The target was TsaE, a tRNA threonylcarbamoyladenosine biosynthesis protein from Clostridia: MGTRSGIRKKTTKSAAQTVREGMKLAGELQPGDIVLLSGDLGAGKTHFTKGILKGLGAAEDAVSPSFTIVNEHRTGRVPLIHMDVYRLGDIDELYELGFEEYLTGEAVVVIEWADKFPELAELPGRVFSVDIRRRDDIDPDRREIRTRRPDGREDNKC

The starting design was a 79-residue minibinder: MPRVRRLRKRKPKSTEEGRREFRRDRLEAIRRMSKRFAELLKNLSPNMSIKRQIYYIQLMIWLLKRIIKLLEKIIKDLQ

This is the structural model for those sequences.
Amino acid sequence: MGTRSGIRKKTTKSAAQTVREGMKLAGELQPGDIVLLSGDLGAGKTHFTKGILKGLGAAEDAVSPSFTIVNEHRTGRVPLIHMDVYRLGDIDELYELGFEEYLTGEAVVVIEWADKFPELAELPGRVFSVDIRRRDDIDPDRREIRTRRPDGREDNKC
Amino acid sequence: MPRVRRLRKRKPKSTEEGRREFRRDRLEAIRRMSKRFAELLKNLSPNMSIKRQIYYIQLMIWLLKRIIKLLEKIIKDLQ
Repeated sequence: MGTRSGIRKKTTKSAAQTVREGMKLAGELQPGDIVLLSGDLGAGKTHFTKGILKGLGAAEDAVSPSFTIVNEHRTGRVPLIHMDVYRLGDIDELYELGFEEYLTGEAVVVIEWADKFPELAELPGRVFSVDIRRRDDIDPDRREIRTRRPDGREDNKC
Repeated sequence: MPRVRRLRKRKPKSTEEGRREFRRDRLEAIRRMSKRFAELLKNLSPNMSIKRQIYYIQLMIWLLKRIIKLLEKIIKDLQ
């Protein structure tokens, strides 16, 4: 039997519940951690990021950085760099924005639409991969959130 | 207030002017990543914890991979 990957699964039934899941993840985050968010349009990636930001104690709310590409939030206990790569034509544009500046080990970097660029999964350090899936076939408000932690630990036992 | 970053507007890549602008931006990115690599190498020490040494080396490798990809794109655009 090979090494088992630690994927946490959670179902949410409202935007508020998705925000709460982001707040729970914030309790596990350390400076330098990277969160790769994936999921379809309207799946709740920005709601999850709002939760992370709230859990870090930031004074401002998260809004989608669809036009800004990068929003830097420095009012919480750990800086959070919120990125949305949806509008980038290729990964080169991320480097042109100075992405390497955020790889200092001092901030949490949250990247929406991160599966668009597989290179992001190769980032060093603690990388959390969060996939938020709509289940409109069951309920239009239902989301399934799958989180892969950097050490493969599962929280769903019990 | 959050600090924001925006992409510069460039001419389309289908134009010679646009290709020059993208190439210039790629070279600038390579320069910045090279400086970051040099900083990591300068500070890398066997006196660091094992975890920290591994992190520095992994980040250095990641930066080199990105620099190589950008250089390959520059050559491809010139051909």

The site combined an acidic stretch of the target (Asp90, Asp92, Glu93, Glu96, Glu100) with a more hydrophobic surface (Tyr95, Phe99, Leu103, Leu123, Pro124). The binder's N-terminal loop paired with the target strand carrying Val70 and Glu72, its first helix faced the acidic stretch, and its second helix laid Trp62 on the hydrophobic surface.

All structures and changes in binding were predicted by computation, and none was confirmed by measurement. Each design was made from, and compared with, the best one so far, called the template.

Predicted binding after p.Leu59Met was essentially unchanged. In the second helix, methionine rested against target Leu103 and Pro124 just as leucine had, suggesting that either hydrophobic side chain suited the spot. The starting design remained the template.

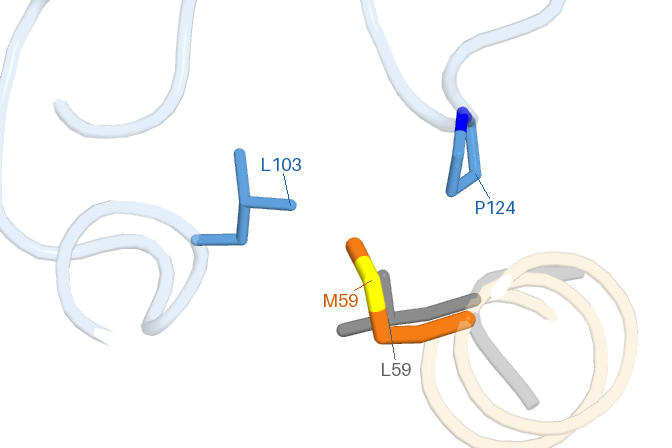
The p.Leu59Met mutation, with the old side chain in gray, the new one in orange, and target Leu103 and Pro124 in blue. Only one of the repeated predictions is pictured each time, with dashes for its possible hydrogen bonds; the text goes by what most predictions agree on, which may be fewer bonds.

Against the template, p.Pro2Arg/p.Arg32His/p.Lys73Leu was computed to be worse and was dropped. Binder Pro2 had touched target His73, while binder Arg32 and Lys73 had formed salt bridges with target Glu100 and Asp92, respectively. Removing two positive charges from beside acidic residues was a plausible cost, but the new complex could not be modelled reliably.

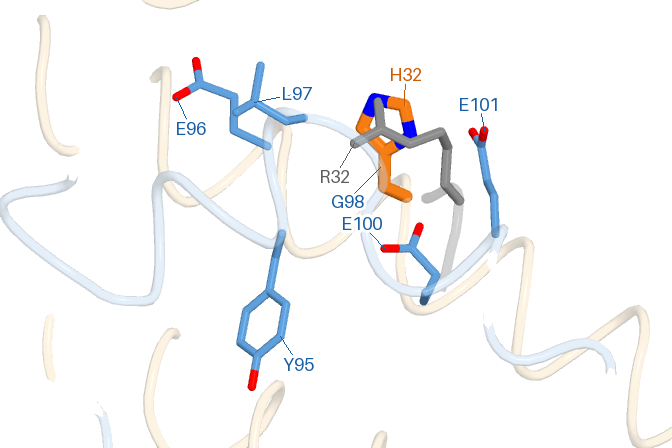
The p.Arg32His mutation near target Tyr95, Glu96 and Glu100.

Incorporating p.Met33Lys was predicted to reduce affinity, so the template stood. Methionine in the first helix had lain against target Tyr95 and Glu100, and lysine could not be placed with confidence. Despite the nearby acid, this position seemed to need hydrophobic packing more than positive charge.

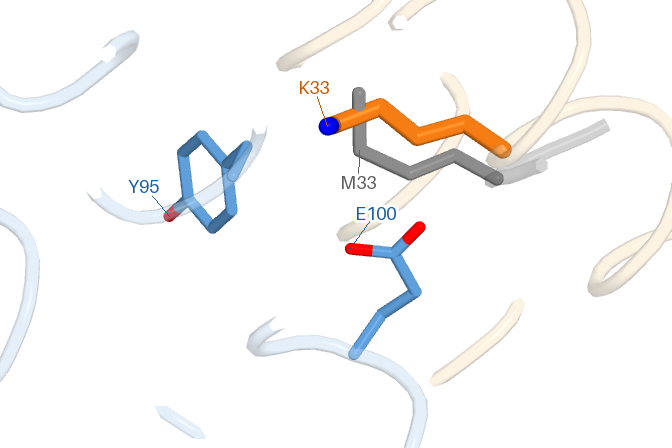
The p.Met33Lys mutation beside target Tyr95 and Glu100.

Predicted binding after p.Arg26Glu/p.Gln58Lys/p.Arg66Glu fell sharply, and the design was discarded. In the template, Arg26 had paired with target Asp92, Gln58 had touched target Pro124, and Arg66 had hydrogen-bonded to target Tyr95. No dependable structure emerged. The acidic site may have repelled the two new glutamates, although no mutation could be blamed individually.

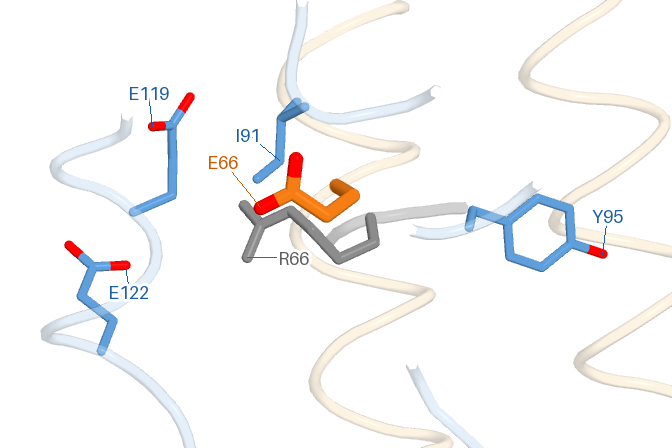
The p.Arg66Glu mutation near target Tyr95, Glu119 and Glu122.

Compared with the template, p.Met33Phe was computed to be better. Phenylalanine met the same target residues as methionine, Tyr95 and Glu100, and its broad, rigid ring probably filled the space more fully, consistent with the poor showing of lysine here. Nearby, binder Arg26 gained a salt bridge to target Asp90, although binder Ala29 and Trp62 lost some packing. This design became the template.

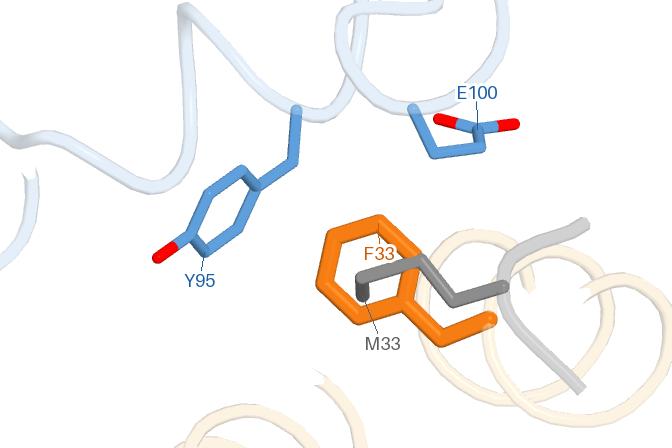
The p.Met33Phe mutation beside target Tyr95 and Glu100.

Incorporating p.Ala29Ile was predicted to boost affinity. One helical turn from binder Phe33, alanine had only grazed target Tyr95, whereas isoleucine reached target Asp92, Tyr95 and Glu96. The larger side chain presumably filled a gap, since even acidic residues offer methylene groups to pack against. Binder Trp62 also regained its contact with target Tyr95, while losing that with Leu103. The mutation was carried forward.

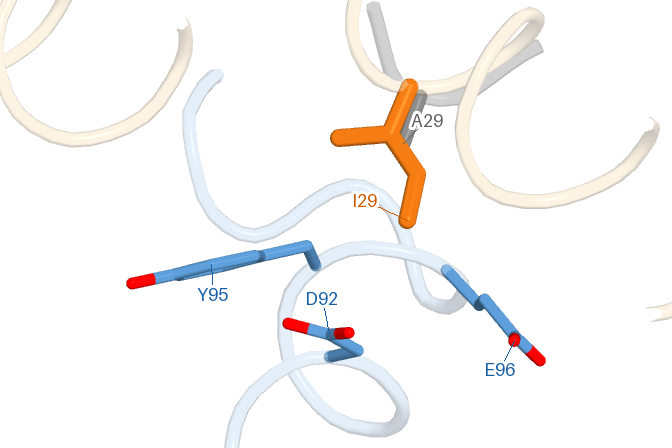
The p.Ala29Ile mutation among target Asp92, Tyr95 and Glu96.

Predicted binding after p.Pro2Arg stayed about the same. Near the binder's N-terminus, a glancing contact with target Glu72 gave way to packing against target His73. The added charge formed no salt bridge, which may explain its lack of effect, and proline was retained.

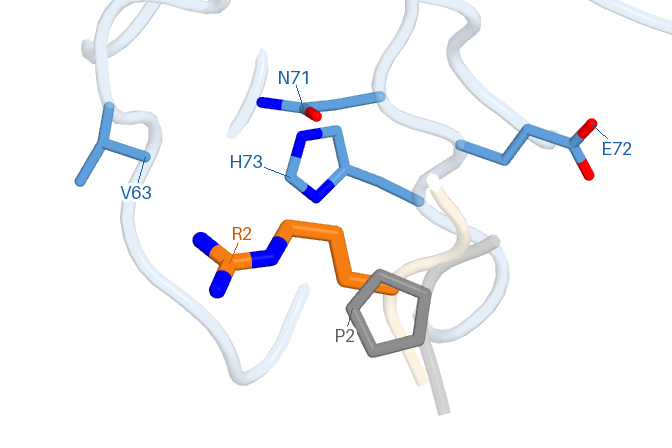
The p.Pro2Arg mutation near target Glu72 and His73.

Relative to the template, p.Arg26Gln/p.Arg32Val/p.Lys73Glu was computed to be far worse and was set aside. Binder Arg26 had formed salt bridges with target Asp90, Asp92 and Glu96, binder Arg32 with target Glu100, and binder Lys73 with target Asp92. The new arrangement was uncertain, but none of the replacements could preserve those charge pairs, and binder Glu73 may have added repulsion.

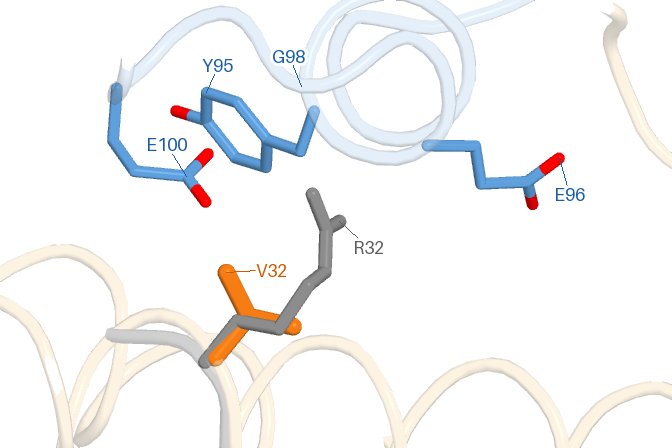
The p.Arg32Val variant laid onto the template's pose, near target Tyr95, Glu96 and Glu100.

Incorporating p.Arg10Lys/p.Arg36Asp/p.Tyr55Phe was expected to reduce affinity. In the binder's loop, Lys10 kept the salt bridge to target Glu96 but lost those to Asp90 and Glu93. Binder positions 36 and 55 each lost a hydrogen bond to the backbone of target Leu103, and the new aspartate sat near the like charge of target Glu100. Any of these changes could have contributed, and none was kept.

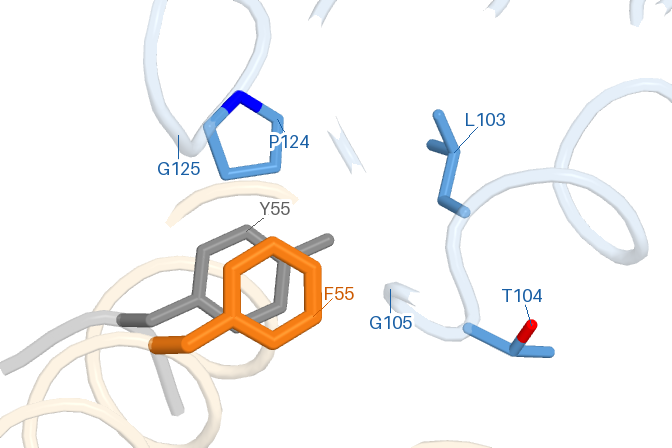
The p.Tyr55Phe mutation near target Leu103, Pro124 and Gly125.

Predicted binding after p.Gln58Leu was little changed. Both side chains leaned from the second helix onto target Pro124, so extra hydrophobicity apparently offered no advantage there. The template kept glutamine.

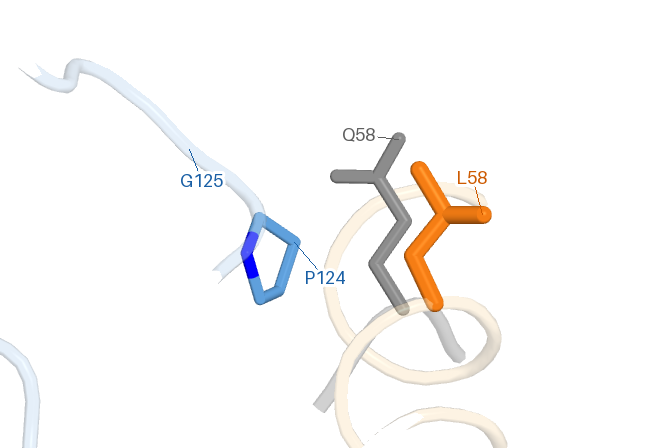
The p.Gln58Leu mutation beside target Pro124 and Gly125.

Against the template, p.Asp25Ala/p.Leu59His/p.Arg66Tyr was computed to be worse and was not adopted. Binder Ala25 removed a negative charge near target Glu96, while binder His59 and Tyr66 gained hydrogen bonds to the target's Leu103 backbone and Asp92, respectively. However, salt bridges disappeared between binder position 66 and target Glu122, and between binder Arg10 and target Asp90 and Glu93. Those losses, or a polar histidine on a hydrophobic patch, may have outweighed the gains.

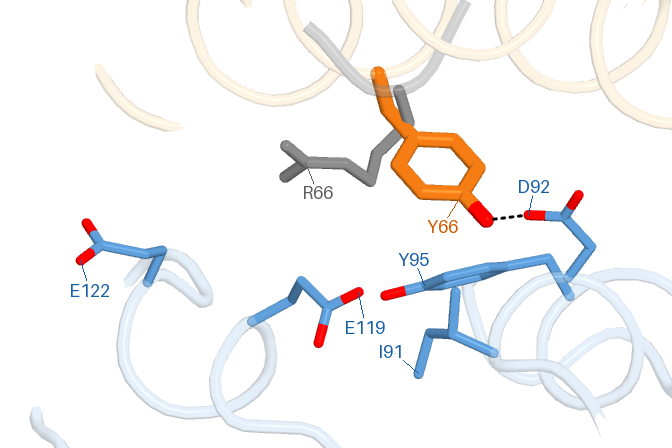
The p.Arg66Tyr mutation near target Asp92, Tyr95 and Glu122.

Incorporating p.Leu59Met, now alongside binder Ile29 and Phe33, was predicted to leave affinity about the same. Methionine again reproduced leucine's contacts with target Leu103 and Pro124, and binder Arg10 lost its bridge to target Asp90 at no evident cost. Leucine stayed.

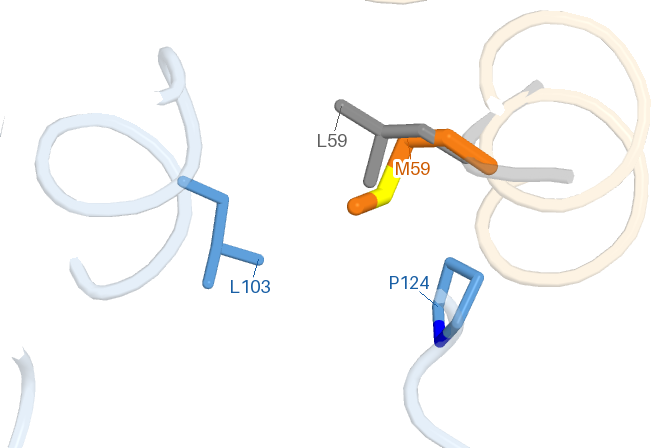
The p.Leu59Met mutation beside target Leu103 and Pro124.

Predicted binding after p.Val4Met/p.Ile29Arg/p.Tyr55Phe was greatly reduced, and the template was retained. Binder Val4 had touched target Thr68, Ile29 had nestled against target Asp92, Tyr95 and Glu96, and binder Tyr55 had hydrogen-bonded to the target backbone. Arginine may have fitted poorly in isoleucine's place despite the surrounding acids, but with three mutations and no trustworthy structure, the cause remained open.

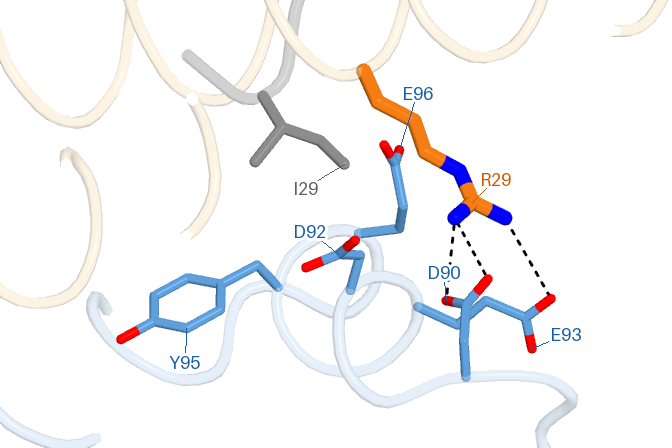
The p.Ile29Arg mutation among target Asp92, Tyr95 and Glu96.

Compared with the template, p.Arg5Asn/p.Leu7Ile/p.Arg36Thr was computed to be equivalent and was not carried forward. Binder position 5 gave up salt bridges to target Glu72 and Glu101, with asparagine bonding to the backbone of target Val70. Binder Ile7 still touched target Leu88, and binder Thr36 packed against target Glu100 in place of arginine's bond to the target backbone. Either these loop salt bridges mattered little, or gains offset their loss.

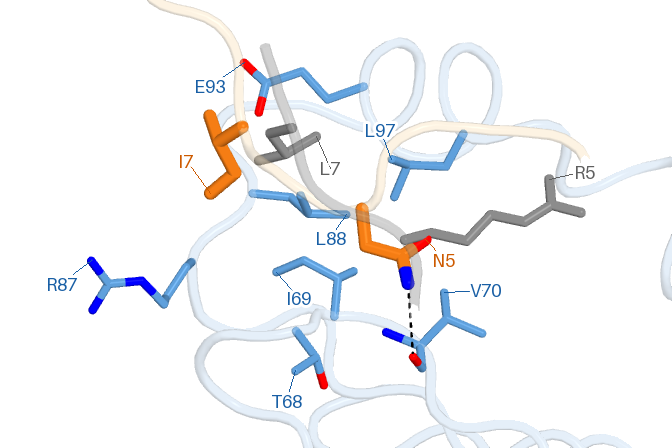
The p.Arg5Asn/p.Leu7Ile mutations near target Thr68, Ile69, Val70 and Leu88.

Incorporating p.Val4Tyr was not expected to alter affinity. Valine in the binder's loop had packed against target Thr68, which the larger tyrosine merely brushed, suggesting that there was no pocket for the ring. The template was left as it was.

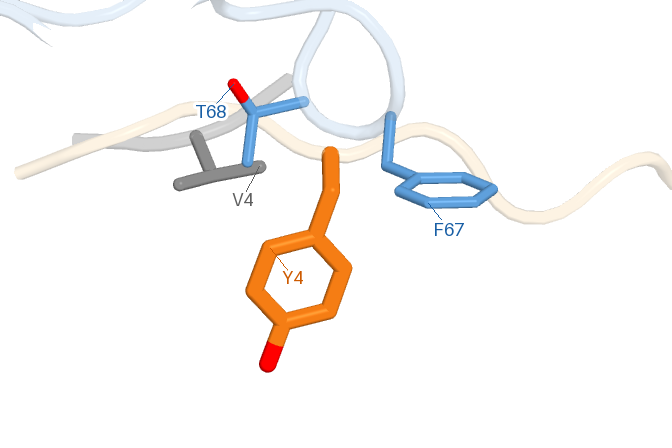
The p.Val4Tyr mutation near target Phe67 and Thr68, with the old binder laid onto the new pose.

Predicted binding after p.Val4Pro/p.Arg10Lys/p.Arg66Gln improved. Binder Pro4 made only faint contacts, and Lys10 retained just the salt bridge to target Glu96. Binder Gln66 lacked arginine's bridge to target Glu122 but both packed against and hydrogen-bonded to target Tyr95. Elsewhere, binder Tyr55 and Gln58 gained hydrogen bonds to the backbones of target Gly105 and Gly125, respectively. These bonds, or a loop stiffened by proline, may have helped, though no mutation was isolated. All three entered the template.

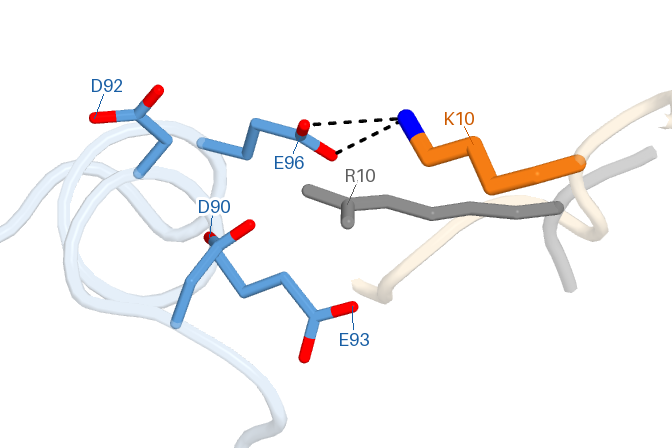
The p.Arg10Lys mutation near target Asp90, Glu93 and Glu96.

Against that template, p.Glu16Pro/p.Arg36Leu/p.Ile68Arg was computed to be better and was adopted. Binder Leu36 kept the packing against target Glu100 without arginine's hydrogen bond to target Leu103. Binder Lys65 gained a salt bridge to target Glu122, and binder Trp62 a hydrogen bond to the backbone of target Glu119. Positions 16 and 68, in the binder's first and second helices, made no lasting contact before or after, so contacts could not explain any part they played.

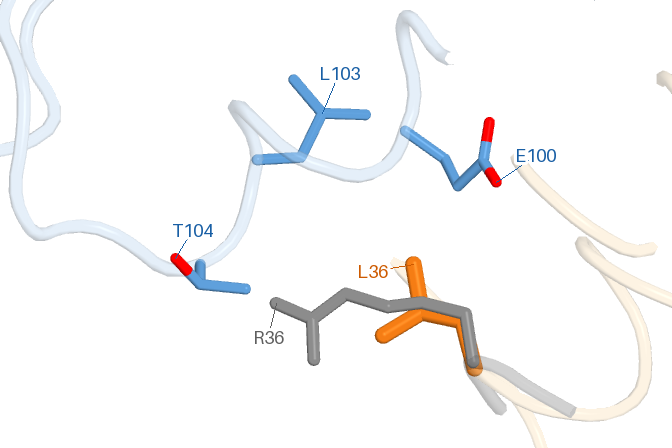
The p.Arg36Leu mutation near target Glu100, Leu103 and Thr104.

This design was the best overall and was predicted to bind far better than the starting one. It carried p.Val4Pro/p.Arg10Lys/p.Glu16Pro/p.Ala29Ile/p.Met33Phe/p.Arg36Leu/p.Arg66Gln/p.Ile68Arg.

Its sequence was: MPRPRRLRKKKPKSTPEGRREFRRDRLEIIRRFSKLFAELLKNLSPNMSIKRQIYYIQLMIWLLKQIRKLLEKIIKDLQ

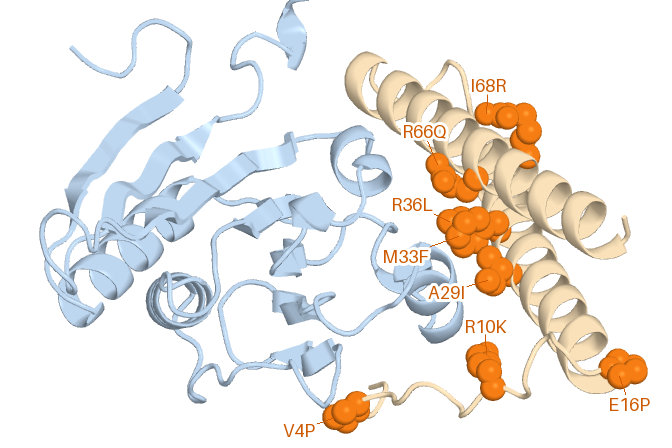
The final complex, with the target in pale blue, the binder in pale orange, and side chains that differ from the start as orange spheres.

Taken together, the predictions favored hydrophobic packing around target Tyr95, bordered by positive charge. The clearest evidence concerned binder Ile29 and Phe33, each of which improved predicted binding as a single mutation. In the second helix, Trp62, which was never varied, covered the hydrophobic surface, while leucine or methionine at binder position 59 served equally against target Leu103 and Pro124. Around this core, binder Arg26, Arg32 and Lys73 paired with the target's acidic stretch. Support for binder Leu36, and for hydrogen bonding by Tyr55 and Gln66, came only from combined mutations, and the N-terminal loop tolerated considerable change.

The predictions disfavored lysine at binder position 33 and, less certainly because other mutations accompanied them, arginine at 29, histidine at 59, acidic residues at 26, 36, 66 or 73, and the joint removal of Arg32 and Lys73. On this acidic target, they favored basic side chains that reached the carboxylates from the rim, with substantial nonpolar ones at the center.